Client: The target is 5-formyltetrahydrofolate cyclo-ligase from Hoylesella shahii, possibly just one domain of it, and the binder is an antibody Fv.

Target sequence: MKQENKETTAVDVQPYIDALMHTFSPAATPEETTHFFTTAEVMAGMQQINPSLAVSAEQVAHALARAGFRLCNRPGSQGISFRWMFREKAPRGQDVRTK

Starting Fv: VH: EVQLVESGGGLVQPGGSLRLSCAASGYTTSVYYYHWVRQAPGKGLEWVGMINSNSGYTRFNPNFKDRFTISADTSKNTAYLQMNSLRAEDTAVYYCATTGYTGLFLEYWGQGTLVTVSS VL: DIQMTQSPSSLSASVGDRVTITCKSSQSAYNDEVYLNLLAWYQQKPGKAPKLLIYWAFNLESGVPSRFSGSGSGTDFTLTISSLQPEDFATYYCQQVYDYISTFGQGTKVEIK

The predicted pose of the binder on its target:
């Protein structure tokens, strides 16, 4: 039987999606959106974190869609100008009370 | 929840005119893209056209653009389909649908309104 | 003009069957700005409006059962129902979008055997 354990060359993008979601959550509307990113911009951001990352734009787009991110055509645009809608989270981990 | 309600369908003679309305409700923001899709009895879906209600930008199925126009009134969250020079083959259920913010996939549909063009 | 052809035009199947419907376009549905195919699948039951099932060729719309799946790219796409249920007897349409212009396939009617 052929080995199916051979190490895959496909990059697991989930750690990078998880990293993004520490700072951002999916936005449902342009009004909730703090950042509009193209697929290429998201990919470039991952590559800035890891310059040797061998990820395709298709992998990034699929992962964003699967994680619940939504696209919009920017409000008022007449051409195709798709952006992923990101909402920046509040920068806090915990509410620590002092007494 | 998003709801679309079409109105204005009915019986009309060949050569006549009719204006359909699509009222949208349940959005937290303005709807950007309205589409009209029709279905003749026993036939498949035929896309008629769309409007970006924000900009007024339209696209039409070439088969209709000389006789049909699409407009929107954002203050009423309503899109309109003006049909002129009607023919028997225009008999169909006319659906309104929206894509939300992309202009692409028809996420929400109305119940449809029947247009009958007959002598 | 884009031409969308579905195969088969109709089929008969039993509850529990695996059903495969194909959609072929005269023009690629791939968009190289977003790196996704602008293709959707709809289900329509008699007397009802169509319902969006799948968008981006593979992504299930909210509330759609996991027995539905979509695959393909470019010009050739497939909708699969892994185990047909009584509520799945309907007509299915593919749709491609190019420059905001929508083109539907002719439909595939799935009937009880």
């Amino acid at each position: 039987m052929k080995q199916e354990n051979k190490e895959t060359t496909a990059v697991d993008v989930q750690p990078y999606i998880d990293a993004l979601m520490h700072t951002f959550s999916p936005a449902a509307t342009p009004e909730e959106t703090t950042h509009f990113f193209t697929t290429a911009e998201v990919m470039a951001g991952m590559q800035q974190i890891n310059p040797s990352l061998a990820v395709s734009a298709e992998q990034v787009a699929h992962a964003l869609a699967r994680a619940g991110f939504r696209l919009c055509n920017r409000p008022g645009s007449q051409g195709i100008s798709f952006r992923w809608m990101f909402r920046e989270k509040a920068p806090r981990g915990q509410d620590v009370r002092t007494k | 929840e998003v709801q679309l309600v079409e109105s204005g369908g009915g019986l009309v003679q060949p050569g006549g005119s009719l204006r359909l309305s699509c009222a949208a409700s349940g959005y937290t923001t303005s709807v950007y893209y309205y589409h009209w899709v029709r279905q003749a009895p026993g036939k498949g879906l035929e896309w008629v056209g769309m409007i970006n209600s924000n900009s007024g930008y339209t696209r039409f199925n070439p088969n209709f653009k000389d006789r049909f126009t699409i407009s929107a009134d954002t203050s009423k969250n309503t899109a309109y389909l003006q049909m002129n020079s009607l023919r028997a083959e225009d008999t169909a259920v006319y659906y309104c649908a929206t894509t939300g913010y992309t202009g692409l996939f028809l996420e929400y549909w109305g119940q449809g309104t029947l247009v009958t063009v007959s002598s | 003009d884009i031409q969308m052809t579905q195969s088969p035009s109709s089929l008969s199947a039993s509850v529990g069957d695996r059903v495969t419907i194909t959609c072929k376009s005269s023009q690629s549905a791939y968009n190289d700005e977003v790196y996704l195919n602008l293709l959707a699948w709809y289900q329509q039951k008699p007397g009802k409006a169509p319902k969006l099932l799948i968008y981006w060729a593979f992504n299930l719309e909210s509330g759609v059962p996991s027995r539905f799946s979509g695959s393909g790219s470019g010009t050739d796409f497939t909708l699969t129902i892994s185990s047909l249920q009584p509520e799945d007897f309907a007509t299915y349409y593919c749709q491609q979008v190019y420059d905001y212009i929508s083109t539907f396939g002719q439909g595939t009617k799935v009937e009880i055997k």

Where is the site?

Consultant: It spans helical residues such as Glu31, Thr39, Glu58 and His62, strand segments at Leu71 to Asn73 and Phe82 to Met85, and nearby loops. Binder residues carry VH or VL, numbered sequentially along each chain; unlabelled residues are the target's. All structures and binding changes here are computed predictions, not measurements.

Client: What does VL Phe58→Ile/VL Asn59→Asp do? The phenylalanine rests against His62, and the asparagine only grazes Ala65 and Arg66.

Consultant: The predicted effect is positive, and this variant becomes the current lead. VL Ile58 still meets His62, while VL Asp59 hydrogen-bonds to that histidine and forms a salt bridge with Arg66. A negative charge plausibly suits this pair, though either mutation could contribute.

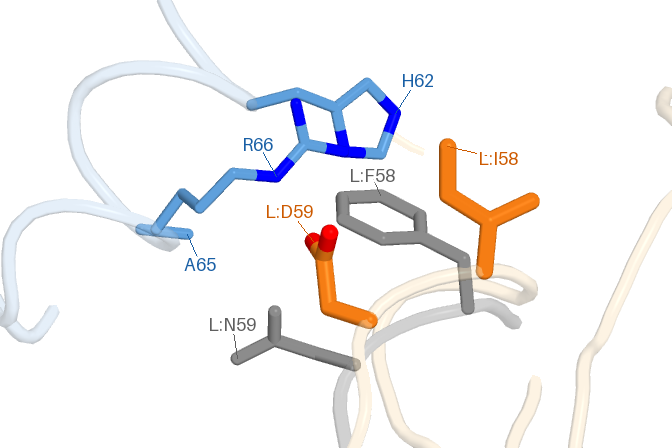
VL Phe58→Ile/VL Asn59→Asp beside His62, Ala65 and Arg66, with old side chains gray, new ones orange and target residues blue. These views use one predicted model apiece and draw its polar contacts as dashes; some don't hold up in repeat predictions, and the text doesn't count them.

Client: And VH Tyr101→Gly/VL Ile58→Val? The tyrosine lies against target Thr29, Pro30 and Cys72, with a backbone hydrogen bond to Asn73; the isoleucine touches His62.

Consultant: This has a negative predicted effect. Valine keeps the His62 contact, but glycine merely brushes the target and loses the backbone bond. Removing the ring probably costs both packing and loop stability.

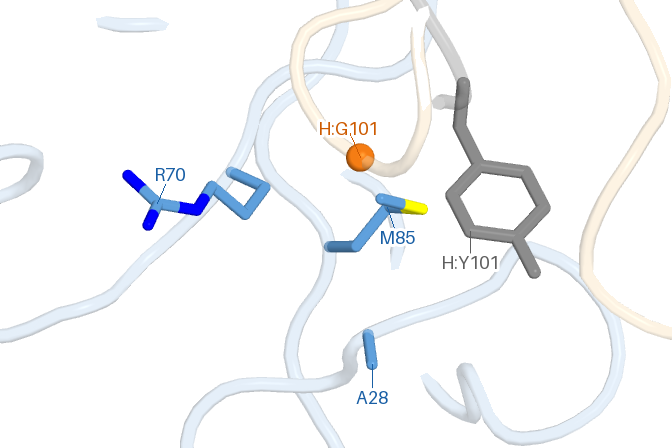
VH Tyr101→Gly near Ala28, Arg70 and Met85, with the old binder overlaid on the new pose.

Client: In the current lead, VH Glu107 forms a salt bridge with Arg70, and VL Tyr35 sits against Thr39 and Ala57. What about VH Glu107→Asp/VL Tyr35→Arg?

Consultant: The prediction is negative. Aspartate, apparently too short, loses Arg70, and arginine keeps Ala57 but not Thr39. VL Tyr30 gains a hydrogen bond to Glu58, which seems insufficient compensation.

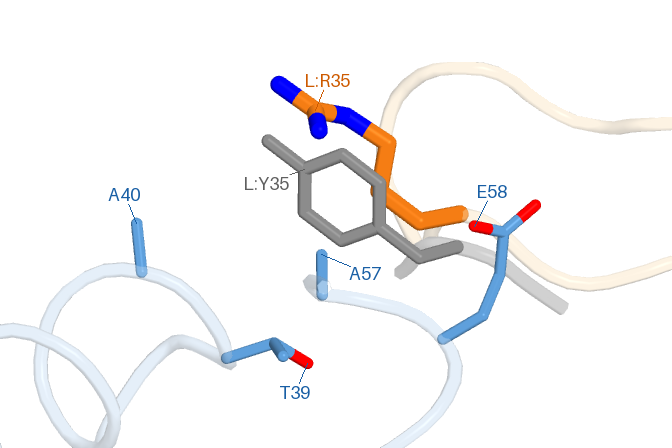
VL Tyr35→Arg with Thr39, Ala40, Ala57 and Glu58.

Client: How does VL Tyr30→His/VL Asp59→Thr fare? That tyrosine now only skims Glu58, while the aspartate engages His62 and Arg66.

Consultant: The predicted effect is neutral, so the current lead stays. Threonine gives up the hydrogen bond and salt bridge. However, histidine hydrogen-bonds to Glu58, and VL Asn31 and VL Glu33 pick up Phe82, so gains may offset losses.

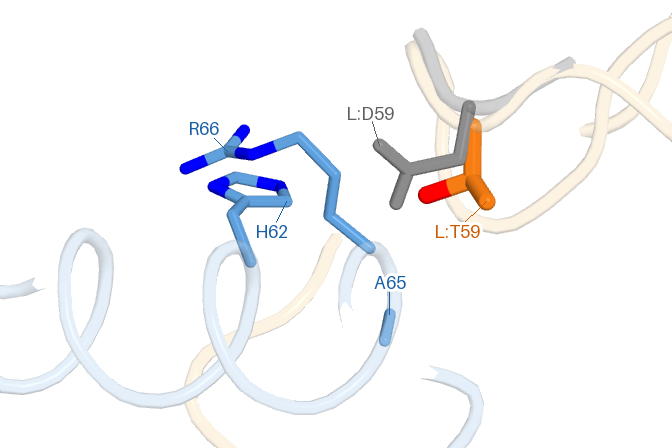
VL Asp59→Thr beside His62, Ala65 and Arg66.

Client: Take VH Thr102→Tyr/VL Ile58→Ala. The threonine nestles against Leu71 and Phe82, the isoleucine against His62.

Consultant: Here the predicted effect is negative, and the pose shifts. The new tyrosine lies against Ala65 instead, and alanine lets go of His62. Some hydrogen bonds appear elsewhere, but VH Tyr101 loses its packing. The ring may be too bulky for the threonine's place.

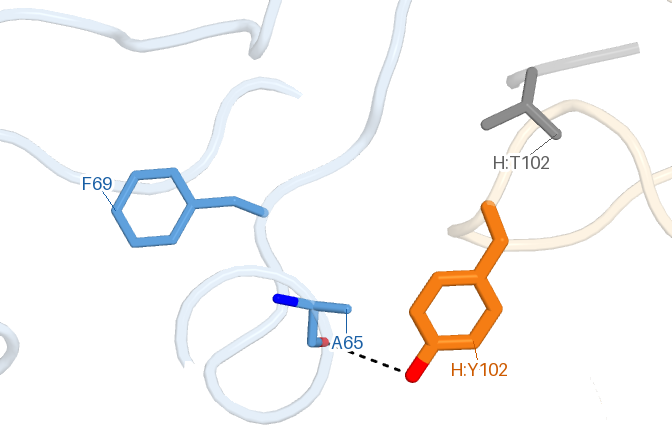
VH Thr102→Tyr near Ala65 and Phe69, with the old binder overlaid on the new pose.

Client: What of VL Tyr35→Met/VL Ile58→His, replacing the residue on Thr39 and Ala57 and the one on His62?

Consultant: The model predicts a strongly negative effect. Histidine touches His62 and even hydrogen-bonds to it, while methionine holds only Ala57. Both replacements of VL Tyr35 lose Thr39, suggesting the broad ring matters, although neither is tested alone.

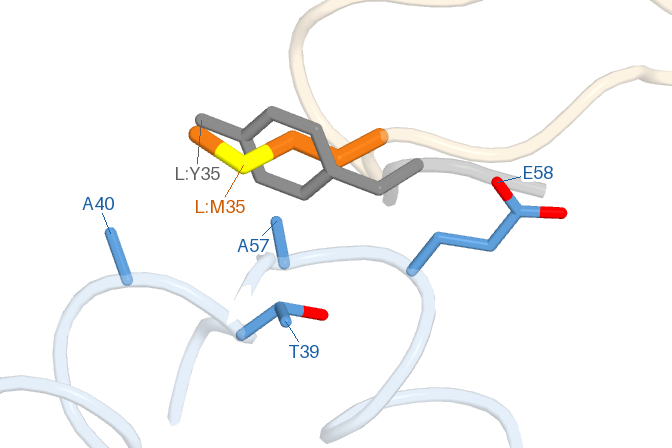
VL Tyr35→Met with Thr39, Ala40, Ala57 and Glu58.

Client: Suppose we take VL Ile58→Ala/VL Asp59→Gly. Both current residues contact His62, and the aspartate also pairs with Arg66.

Consultant: That is strongly negative in the prediction. Neither small residue keeps a lasting hold on the target, and the salt bridge from VH Glu107 to Arg70 disappears too. Shortening both neighbours likely leaves this end of the helix unsupported.

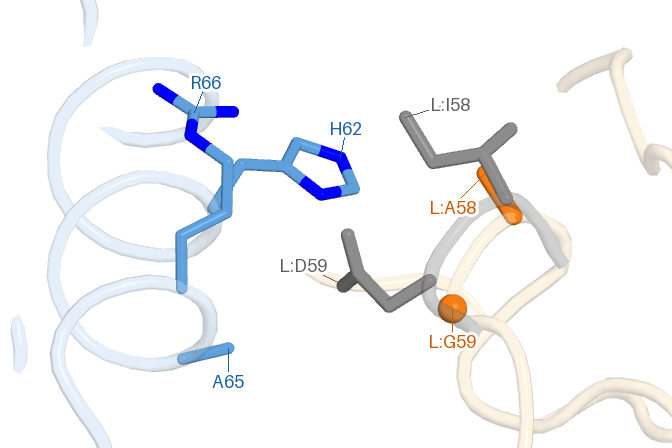
VL Ile58→Ala/VL Asp59→Gly beside His62, Ala65 and Arg66.

Client: What about VH Leu106→Ile/VL Tyr55→Leu? The leucine has no consistent target contact, and the tyrosine, a framework residue, just brushes Ala65.

Consultant: With a positive predicted effect, this becomes the current lead. Neither new residue engages the target, so the contacts don't explain it. The pair might alter how the neighbouring loops are supported.

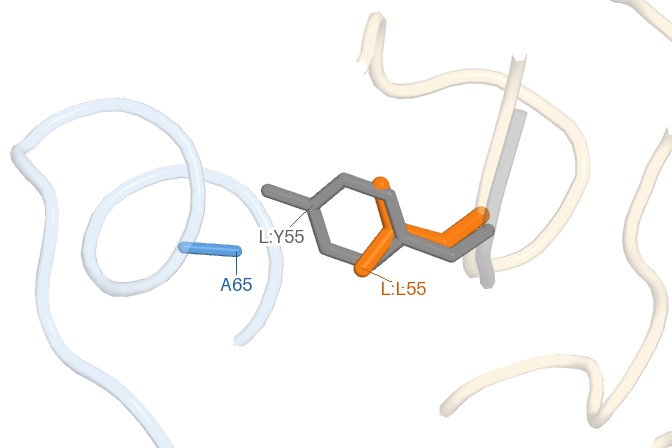
VL Tyr55→Leu near Ala65.

Client: In this lead, VL Tyr30 leans on Glu58, and VL Leu36 fits against Ala61, His62 and Trp84. How does VL Tyr30→Arg/VL Leu36→Val compare?

Consultant: The predicted effect is negative. Arginine makes a salt bridge with Glu58, but valine reaches only His62, and VL Val34 loses its backbone hydrogen bond to Thr39. An exposed ion pair probably cannot repay the lost hydrophobic packing.

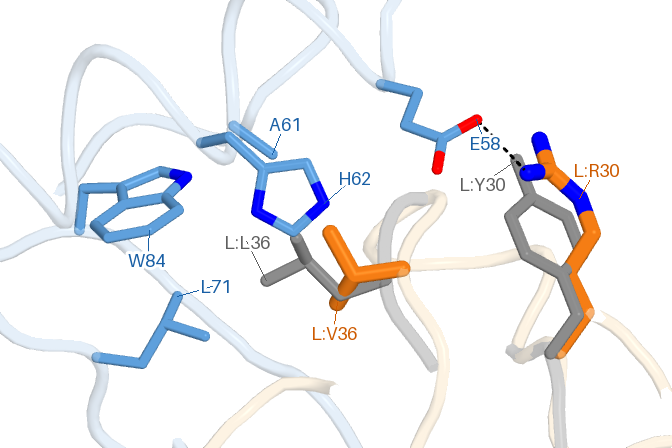
VL Tyr30→Arg/VL Leu36→Val with Glu58, Ala61, His62, Leu71 and Trp84.

Client: And VH Thr29→Leu/VL Asp59→Lys? The threonine touches Glu31, and the aspartate in this lead hydrogen-bonds to His62.

Consultant: A large negative effect is predicted. Leucine only grazes target Thr29, and lysine trades the His62 bond for contact with Ala65. A positive charge near Arg66 is a plausible culprit, though the leucine may share the cost.

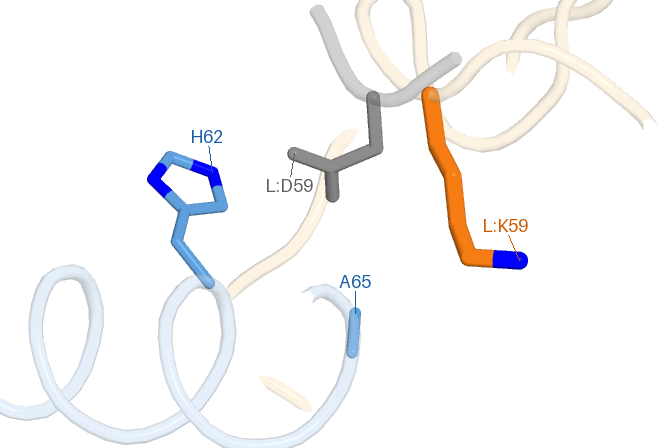
VL Asp59→Lys beside His62 and Ala65.

Client: Consider VH Tyr32→Thr/VL Leu36→His. The tyrosine contacts Pro30 and Pro75; the leucine contacts Ala61, His62 and Trp84.

Consultant: The predicted effect is again strongly negative. Threonine leaves both prolines, and histidine keeps only His62. VL Val34 loses its bond to Thr39, and VL Ile58 and VL Asp59 release His62. As with valine, replacing VL Leu36 appears to unsettle its neighbours.

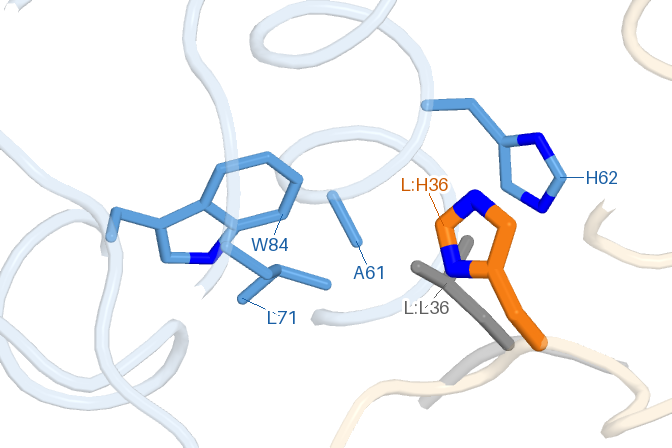
VL Leu36→His with Ala61, His62, Leu71 and Trp84.

Client: What happens with VH Tyr101→Leu/VL Ile58→Tyr? The existing tyrosine covers target Thr29, Pro30 and Cys72 and bonds to the Asn73 backbone, while the isoleucine meets His62.

Consultant: The prediction turns sharply negative. Leucine keeps most of those interactions, exchanging target Thr29 for Met85, and the new tyrosine hydrogen-bonds to His62. The contacts hardly explain so large a drop; leucine may fit less closely, or a polar ring may suit VL position 58 poorly.

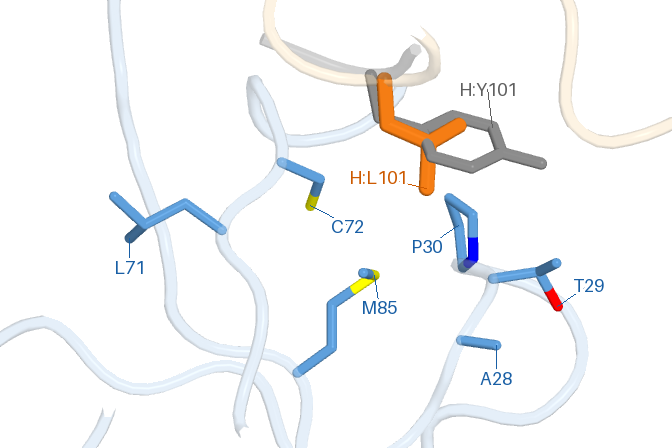
VH Tyr101→Leu with target Ala28, Thr29, Pro30, Leu71, Cys72 and Met85.

Client: How about VH Thr102→Ser/VL Tyr100→Gly? The threonine touches Leu71, Cys72 and Phe82; the tyrosine hydrogen-bonds to Asn73 and rests on Ile80.

Consultant: The predicted effect is positive, making this the current lead. Serine retains only Leu71, and glycine has no persistent contact, so the contacts don't account for the gain. Smaller residues might relieve crowding, but neither can be credited separately.

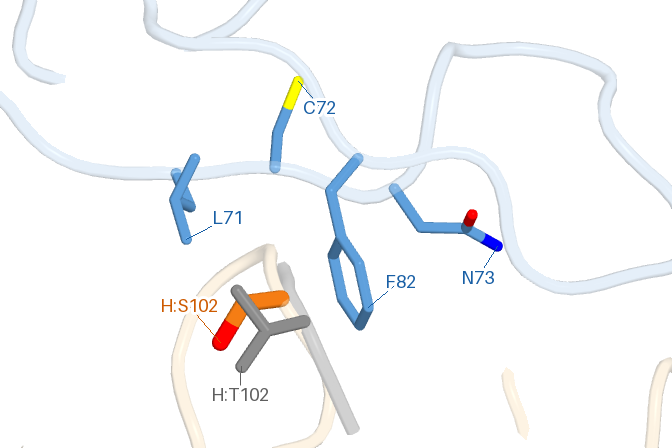
VH Thr102→Ser with Leu71, Cys72, Asn73 and Phe82.

Client: From there, what does VH Thr29→Pro/VH Ser53→Val do? The threonine now just skims Glu31, and the serine makes no regular target contact.

Consultant: The prediction is essentially unchanged, and the current lead stands. Proline settles against target Thr29 and Glu31, while valine stays clear. The extra packing may be too peripheral to matter.

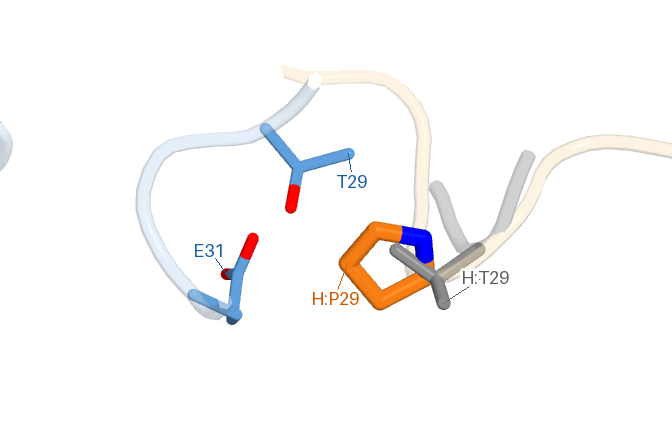
VH Thr29→Pro beside target Thr29 and Glu31.

Client: And VH Ser53→Val/VL Val34→Ile? The serine is still uninvolved; VL Val34 touches Leu71 and Phe82, and its backbone bonds to Thr39.

Consultant: The predicted effect is neutral. Isoleucine preserves those interactions, and VH Val53 stays off the target. VH Tyr101 gains Met85 and VH Ser102 gains Phe82, without net benefit. Either branched hydrophobic residue seems to fit VL position 34.

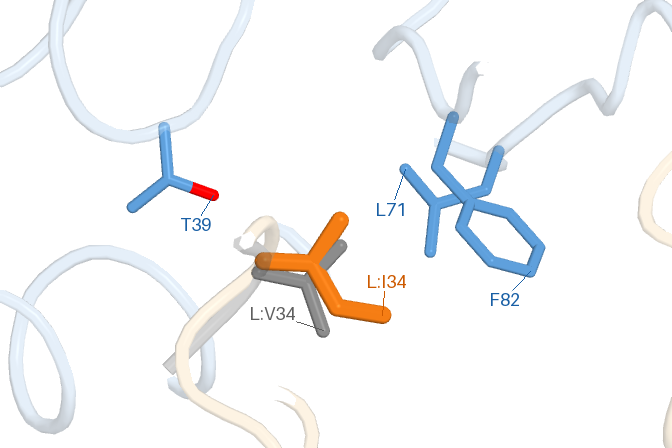
VL Val34→Ile with Thr39, Leu71 and Phe82.

Client: Neither VL Asp32 nor VL Ser102 holds on to the target. What about VL Asp32→Ser/VL Ser102→Phe?

Consultant: It carries a negative predicted effect. The replacements don't engage the target either, so any explanation is indirect, perhaps a changed loop shape or crowding within the Fv.

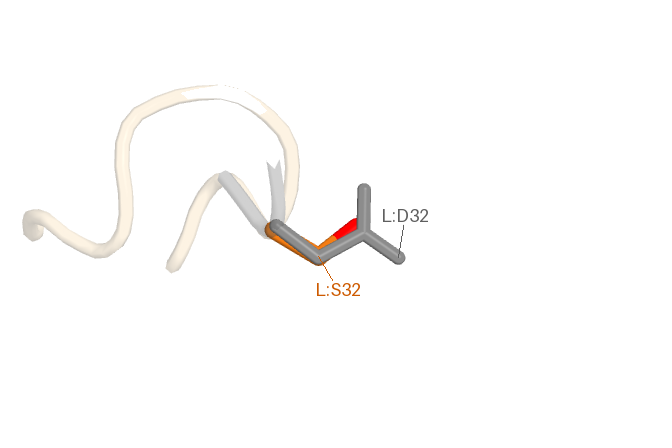
VL Asp32→Ser, with no target residue near enough to draw.

Client: What of VH Ser55→Leu/VL Glu33→Asn? The serine stays off the target. The glutamate lies against Ser81 and Phe82, bonds to the Phe82 backbone and pairs with Arg83.

Consultant: Little change is predicted, so the variant isn't kept. Asparagine retains only the backbone bond, while leucine reaches Pro75. Either these changes cancel or the salt bridge contributes little.

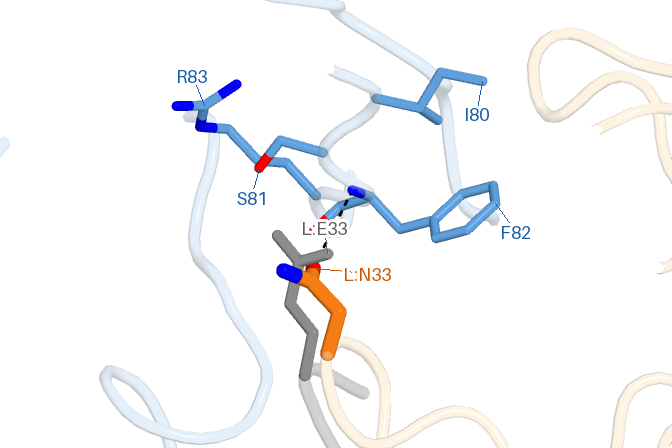
VL Glu33→Asn with Ile80, Ser81, Phe82 and Arg83.

Client: And VH Thr29→Pro/VH Val31→Ile? The threonine grazes Glu31, and the valine has no dependable contact.

Consultant: The predicted effect is neutral here too. Proline again meets target Thr29 and Glu31, and isoleucine adds no contact. This edge seems to tolerate proline without rewarding it.

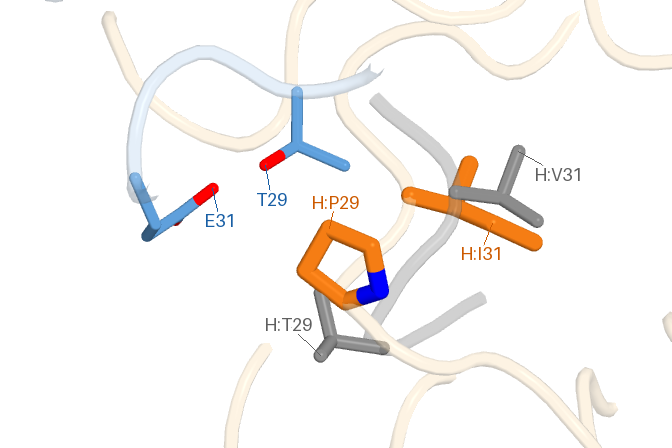
VH Thr29→Pro/VH Val31→Ile near target Thr29 and Glu31.

Client: Which design comes out best overall?

Consultant: The current lead, carrying VH Thr102→Ser/VH Leu106→Ile/VL Tyr55→Leu/VL Phe58→Ile/VL Asn59→Asp/VL Tyr100→Gly. Its predicted binding is far better than the start's, and its interface is modelled with confidence.

Final Fv: VH: EVQLVESGGGLVQPGGSLRLSCAASGYTTSVYYYHWVRQAPGKGLEWVGMINSNSGYTRFNPNFKDRFTISADTSKNTAYLQMNSLRAEDTAVYYCATTGYSGLFIEYWGQGTLVTVSS VL: DIQMTQSPSSLSASVGDRVTITCKSSQSAYNDEVYLNLLAWYQQKPGKAPKLLILWAIDLESGVPSRFSGSGSGTDFTLTISSLQPEDFATYYCQQVYDGISTFGQGTKVEIK

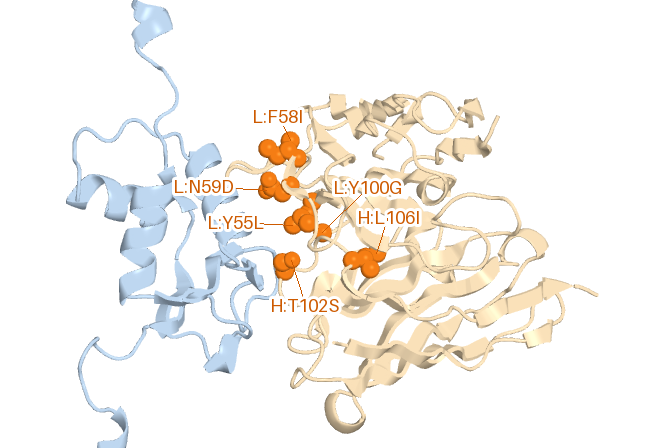
The final complex, with the target pale blue, the binder pale orange and side chains that differ from the start as orange spheres.

Client: So what does this target want from a binder?

Consultant: Mutations come in pairs, so single-position preferences are inferences. The predictions favor aromatic coverage: VH Tyr101 over target Thr29, Pro30 and Cys72, VH Tyr32 by Pro30, and VL Tyr35 across Thr39 and Ala57. They favor hydrophobic side chains in the centre, with VL Leu36 against Ala61 and Trp84, and valine or isoleucine at VL position 34 against Leu71 and Phe82. VL Trp56 and VH Leu104 also cover that patch, but are never varied.

Around His62 and Arg66, they favor VL Ile58 and an acidic VL Asp59. Small residues at VH position 102 and VL position 100 do well together.

They argue against replacing VH Tyr101, VL Tyr35 or VL Leu36, adding bulk at VH position 102, putting lysine at VL position 59, or shrinking VL positions 58 and 59 together. Above all, the predictions discourage trading established packing for a new hydrogen bond or salt bridge.